User: The target is cytochrome c from Desulfuromonadales: MNKSILFFSLFFLLAVQGQANEAPSLSLGKTLFESTELGSKGKSCQTCHSQGKGLDMIGDFNDEELKDIINACLRDALGGKLISVESQEMVALLAYVRKFQKR

The starting nanobody is: EVQLVESGGGLVQAGGSLRLFCAASGFTVSDYIMAWLRQAPGKRREWVALILRDGKIHYADSVKDRFTISRDNAKNTVSLQMNSLKPEDTAIYFCARMFPSPDPLWGQGTQVTVSS

Predicted complex (target, then binder):
């Protein structure tokens, strides 16, 4: 990871709101999936779902359904707050999580 | 120790109704996303209905408005009311404990057969 500008890491989450259509939705989604800062329990999505474990059936859900499932896991598994289903963060997480679907 | 047992399946004529039950032991159903899935002969298992911990419900399009999932926390059960049944609904129906566990737990299934 290139760290040429230290303040990029601090403001990265905020800057995304002004660049909603940037291709890095998968990059943001990966960052959020691996982050232990989304909740209060010191866990991330990756803690339980490393390499997509348990995510192979998510292709059966449409985006609205999967967003609700993601928020349920954020609150219930991570101890975090719900993310707006319209937010760039949710869109990015959804896109990244769908990379693990098998059907 | 941890177990799901489905019941209520059977043979019914098209247009009829059945109610399936899922009894859970060794865990509390309201702590998980619970679901009904089904598997028809020669086909993949597909989801049918799910109920989130906060009570929000989703249905597969093929069963929407005909099936109703419900949860009884006092009895630690999940139910599926199936109305206006079609031959295409013929399948083994499974109750599942889903998220937040990364490993879904299924019961043995209960056969539903809808004759034309």
């Amino acid at each position: 990871m290139n760290k040429s500008i230290l303040f990029f890491s601090l403001f990265f989450l905020l800057a995304v709101q002004g660049q909603a259509n940037e291709a890095p939705s998968l990059s943001l989604g990966k960052t959020l999936f691996e982050s232990t800062e989304l909740g209060s329990k010191g866990k991330s999505c990756q803690t339980c779902h490393s390499q997509g474990k348990g995510l192979d059936m998510i292709g059966d859900f449409n985006d609205e359904e999967l967003k609700d499932i993601i928020n349920a896991c954020l609150r219930d598994a991570l101890g975090g707050k719900l993310i707006s289903v319209e937010s760039q963060e949710m869109v990015a997480l959804l896109a990244y999580v769908r990379k693990f679907q098998k059907r | 120790e941890v177990q799901l047992v489905e019941s209520g399946g059977g043979l019914v004529q098209a247009g009829g109704s059945l109610r399936l039950f899922c009894a859970a032991s060794g865990f509390t159903v309201s702590d998980y996303i619970m679901a009904w899935l089904r598997q028809a002969p020669g086909k993949r298992r597909e989801w049918v209905a799910l109920i989130l911990r906060d009570g929000k419900i989703h249905y597969a399009d093929s069963v929407k408005d005909r099936f109703t999932i419900s949860r009884d926390n006092a009895k630690n059960t999940v139910s599926l009311q199936m109305n206006s049944l079609k031959p295409e609904d013929t399948a083994i129906y499974f109750c599942a404990r889903m998220f937040p566990s990364p490993d879904p737990l299924w019961g043995q299934g209960t056969q539903v057969t809808v004759s034309s």

Which site are we looking at?

Reply: A largely helical patch, with the target's Met57, Phe61, Ile69 and Ala72 among charged residues such as Asp60, Glu65, Asp68, Arg75 and Asp76. Numbering is sequential along each chain, not by an antibody scheme. All structures and outcomes here are predicted, and none is measured. Each variant is compared with the template, the best design so far.

User: What does L52V do in the nanobody's CDR2?

Reply: The starting design has no reliable placement on the target, so Leu52 has no known partners. The replacement is computed to be unfavorable. The variant's placement is also uncertain, leaving the cause open.

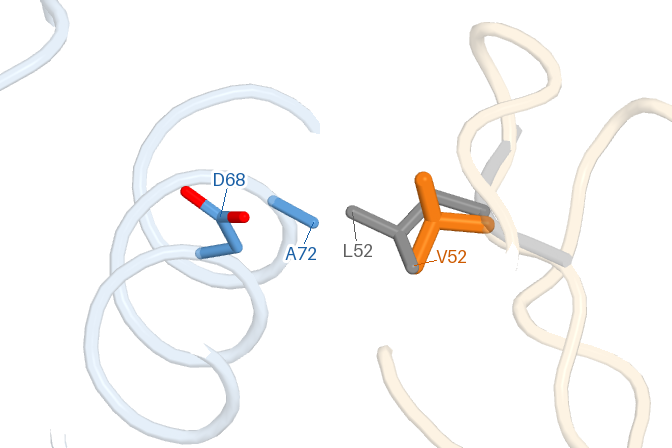
L52V near the target's Asp68 and Ala72, with the old side chain gray, the new one orange and target residues blue. These views use one predicted model apiece and draw its polar contacts as dashes; some don't hold up in repeat predictions, and the text doesn't count them.

User: And K56Q, in the same loop?

Reply: Lys56 likewise has no assignable contacts. Removing its charge comes out unfavorable, again without a dependable pose to explain why.

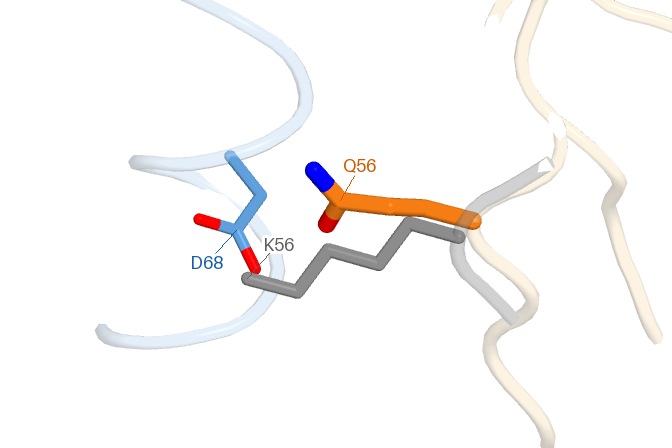
K56Q near the target's Asp68.

User: What about reversing a charge with D54R?

Reply: The partners of Asp54, also in CDR2, are unknown. The computed effect is unfavorable, and the binding mode stays unresolved.

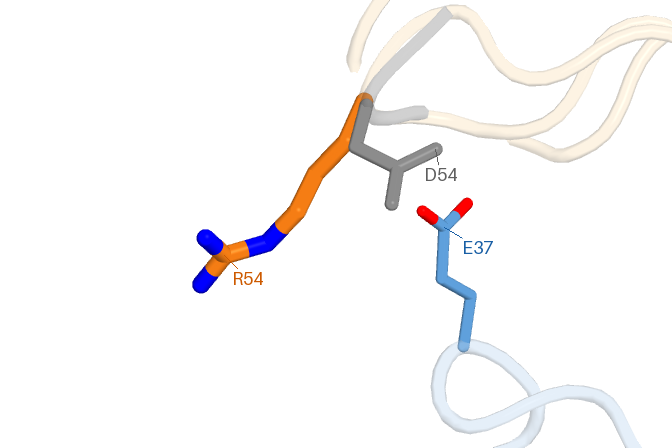
D54R near the target's Glu37, with the old binder laid onto the new pose.

User: What happens next door with R53I?

Reply: Arg53 has no defined contacts either. This replacement is computed to be favorable and enters the template. A credible pose appears, with Ile53 against the target's Asp76. Losing a positive charge near the target's Arg75 may help.

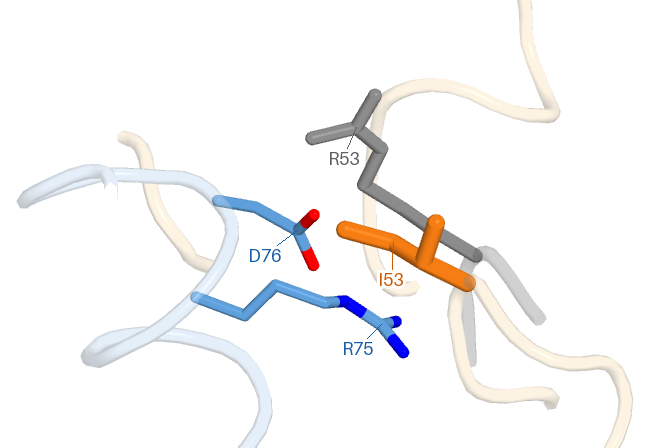
R53I beside the target's Arg75 and Asp76.

User: How does L50V fare?

Reply: Leu50, in CDR2, rests against the target's Phe61 and Ile69. Shortening it is computed to be strongly unfavorable. The pose becomes unreliable, probably because valine cannot reach that hydrophobic pair.

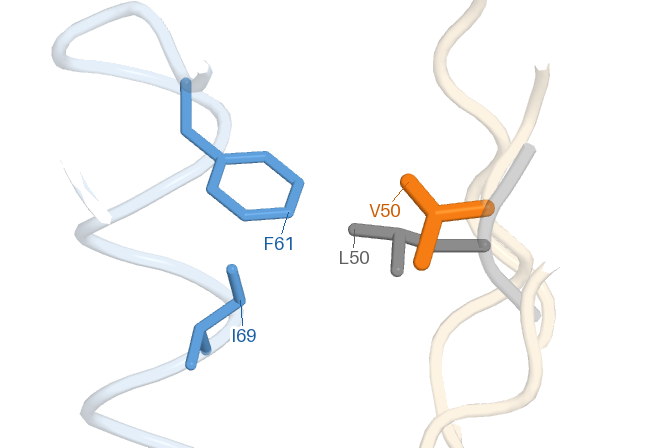
L50V opposite the target's Phe61 and Ile69.

User: And I33T, in CDR1?

Reply: Ile33 touches the target's Ile69. The change is computed to be neutral, so the template stays. Thr33 makes no lasting contact. The binder's Leu52 and Phe99 gain Ala72, while Leu50 loses Phe61, Leu52 loses Asp68 and Phe99 loses His49, shifts that may cancel out.

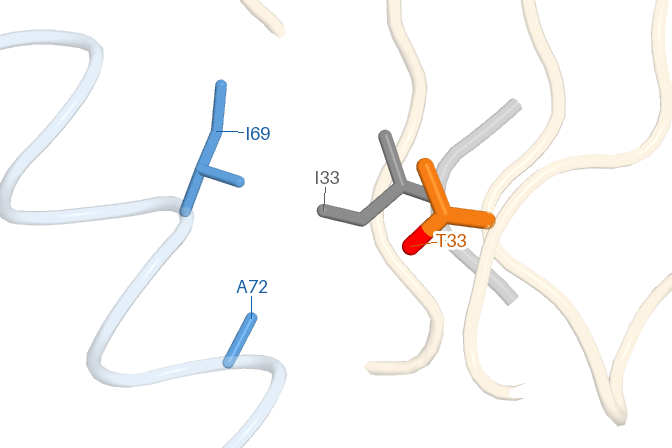
I33T near the target's Ile69 and Ala72.

User: What does P102G do in CDR3?

Reply: Pro102 lies against the target's Cys48. The prediction is essentially unchanged, and the replacement is not kept. Gly102 only grazes Cys48, His49, Lys53 and Gly54, while the binder's Asp103 meets Lys53, perhaps compensating.

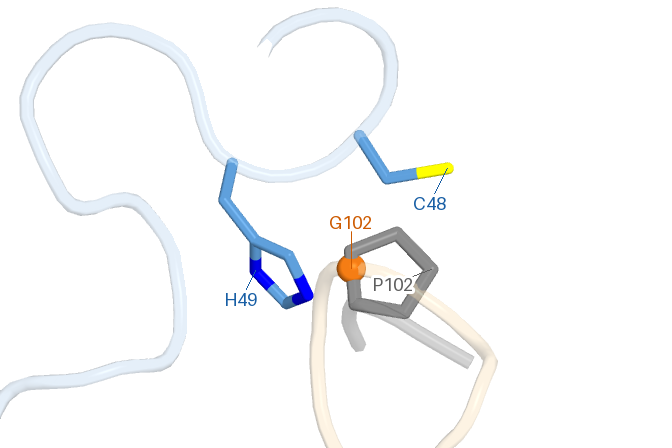
P102G beside the target's Cys48 and His49.

User: What if Asp54 is lengthened, with D54E?

Reply: Asp54 now leans on the target's Arg75. Glutamate is computed to make little difference, so aspartate stays. Glu54 forms a salt bridge with Arg75 but sits near the target's Asp76, where repulsion may offset the attraction.

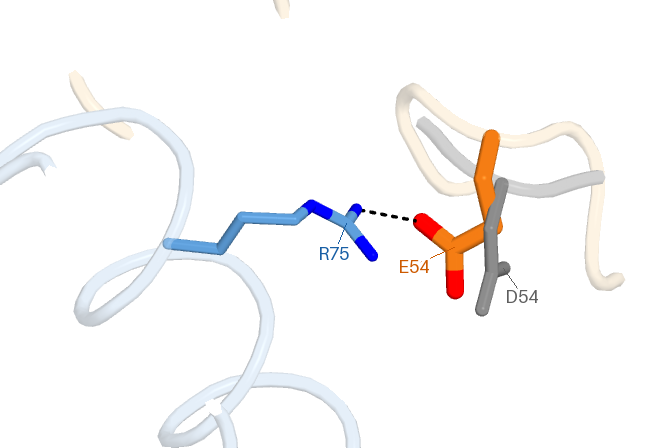
D54E beside the target's Arg75.

User: How about M98D, P100F and P102G together in CDR3?

Reply: Met98 has no stable contact, Pro100 touches the target's Ala77, and Pro102 touches Cys48. The combination is computed to be favorable, and all three join the template. Phe100 settles against Phe61 and Ile69, Asp98 has no steady partner, and Gly102 makes only glancing contacts. The binder's Phe99 trades His49 and Leu55 for Met57 and Phe61, and Leu50 loses Ile69. Better hydrophobic burial is a plausible reason, though no single replacement can be credited.

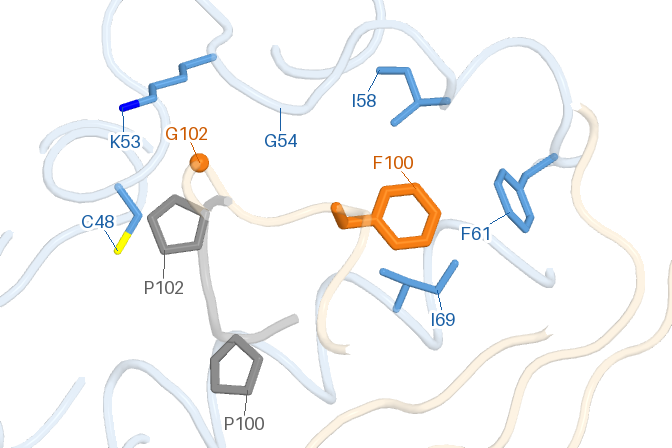
P100F and P102G with the target's Cys48, Lys53, Phe61 and Ile69, the old binder laid onto the new pose.

User: What does Y59R do?

Reply: Tyr59, in CDR2, just brushes the target's Glu65. The computed result is about level, and the template stands. Arg59 is equally peripheral, apparently too distant for a salt bridge.

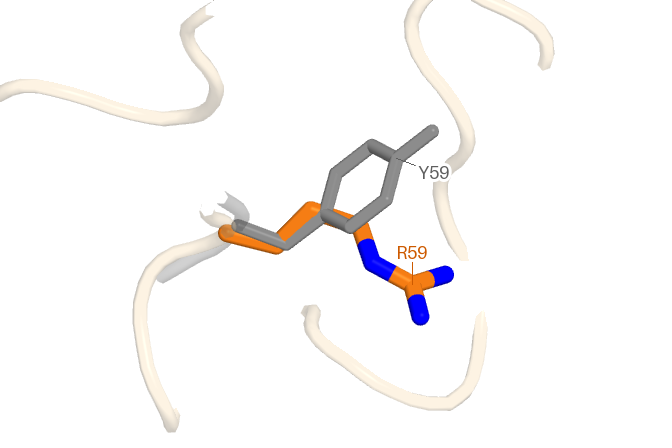
Y59R, with no target residue close enough to draw.

User: And L52V, Y59E and G102L combined?

Reply: Leu52 contacts the target's Asp68 and Ala72, Tyr59 skims Glu65, and Gly102 skims Cys48, His49 and Lys53. Together they are computed to be unfavorable. Val52 keeps only a faint touch on Asp68, Glu59 stays marginal, and Leu102 meets Cys48 and Lys53. The binder's Ile33 gains Ala72, but Asp54 loses the template's salt bridge to Arg75, and Asp98 nears the like-charged Asp76. Poorer packing and charge pairing may both contribute.

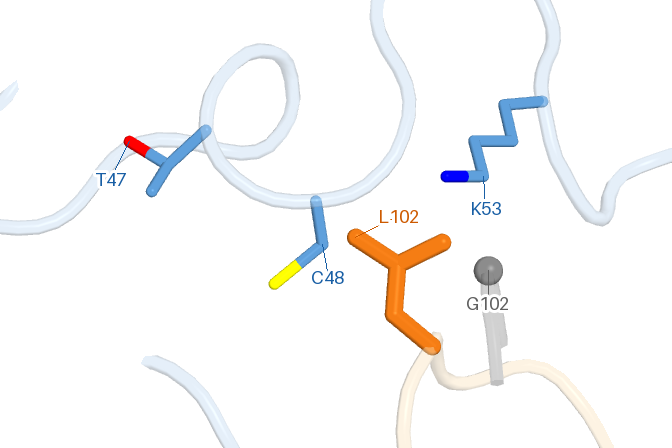
G102L beside the target's Thr47, Cys48 and Lys53.

User: What about L52Y, K56R and F100P?

Reply: Leu52 covers the target's Asp68 and Ala72, Lys56 forms a salt bridge with Asp68, and Phe100 covers Phe61 and Ile69. This set is computed to be very unfavorable. No trustworthy pose remains. Crowding at 52 or losing the ring at 100 could be responsible, but the effects cannot be separated.

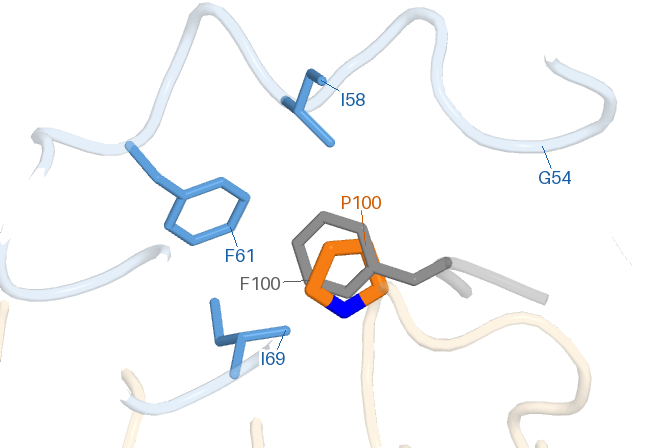
F100P near the target's Ile58, Phe61 and Ile69.

User: How does Y59K compare?

Reply: Tyr59 has only its light contact with the target's Glu65. Lysine is computed to be neutral and is not adopted. It too merely grazes Glu65, suggesting that this position contributes little.

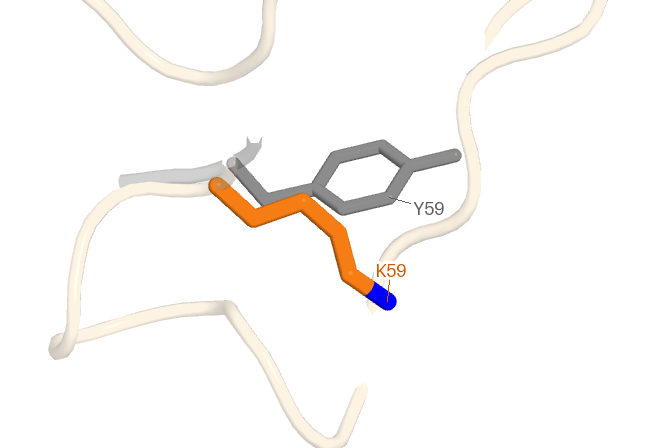
Y59K, with no target residue in drawing range.

User: What about L52V, F99L and S101T?

Reply: Leu52 meets the target's Asp68 and Ala72, Phe99 meets Met57 and Phe61, and Ser101 lightly touches His49 and Gly54. The trio comes out unfavorable. Val52 retains only Ala72, Leu99 only Met57, and Thr101 only a trace of Gly54, while the binder's Ile33 gains Ala72. Thinner packing might explain it, without singling out one replacement.

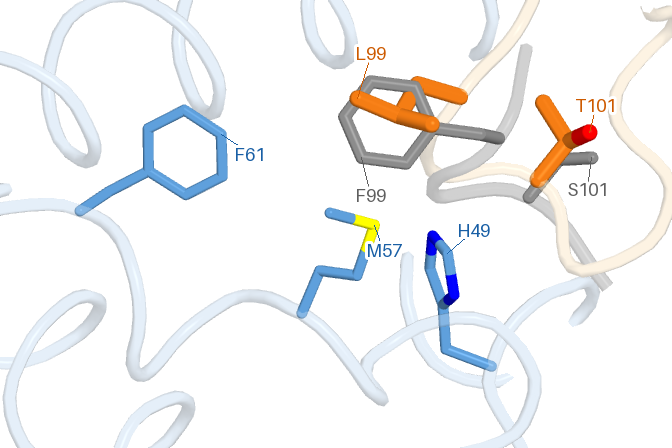
F99L and S101T near the target's His49, Met57 and Phe61.

User: And F100D?

Reply: Phe100 sits against the target's Phe61 and Ile69. Aspartate is computed to be strongly unfavorable. The placement becomes uncertain, probably because a charge is costly to bury against this nonpolar surface.

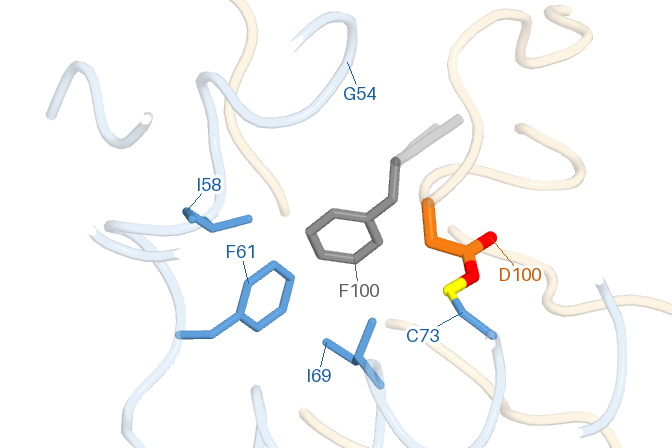
F100D near the target's Ile58, Phe61, Ile69 and Cys73.

User: What does F99L do alone?

Reply: Phe99 contacts the target's Met57 and Phe61. The computed effect is highly favorable, and this variant becomes the template. Leu99 keeps Met57, while the binder's Leu50 shifts from Phe61 to Ile69. The smaller side chain may let the surfaces fit better, though the contacts hardly explain so large a gain. The earlier trio's loss therefore probably comes from L52V, S101T or both.

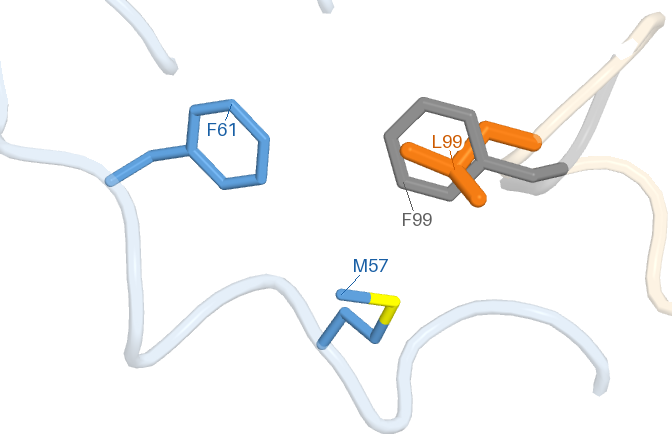
F99L beside the target's Met57 and Phe61.

User: Which design is best overall?

Reply: The one carrying R53I, M98D, F99L, P100F and P102G, which is computed to be far more favorable than the start and has a confidently modelled interface: EVQLVESGGGLVQAGGSLRLFCAASGFTVSDYIMAWLRQAPGKRREWVALILIDGKIHYADSVKDRFTISRDNAKNTVSLQMNSLKPEDTAIYFCARDLFSGDPLWGQGTQVTVSS

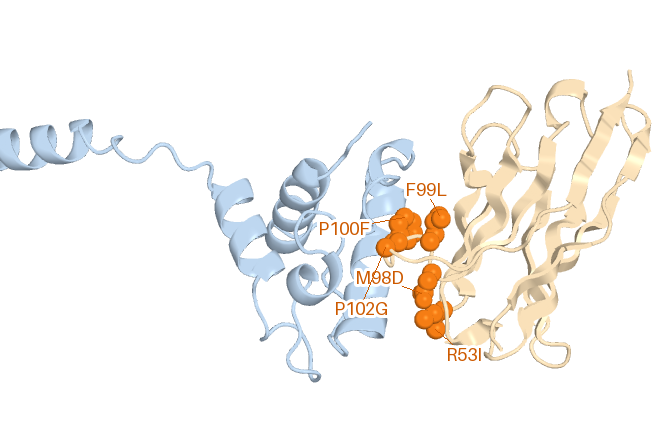
The final complex, with the target pale blue, the binder pale orange and side chains that differ from the start as orange spheres.

User: What does this target want from a binder?

Reply: The predictions favor a hydrophobic center, with the binder's Leu50 on Ile69, Phe100 on Phe61 and Ile69, Leu99 on Met57, and Leu52 on Asp68 and Ala72. Around it, they favor isoleucine over arginine at 53, an acid at 54 facing Arg75, and Lys56 pairing with Asp68, to which the binder's His58 also hydrogen bonds.

The framework contributes too, though no variant tests it. Its Leu37 meets Met57, Arg44 forms a salt bridge with Asp60, and Trp47 covers Asp60, Phe61 and Glu65 while hydrogen bonding to the Asp60 backbone.

Binder positions 33, 59 and 102 look more tolerant. The predictions argue against valine at 50 or 52, arginine at 54, glutamine at 56, and aspartate at 100.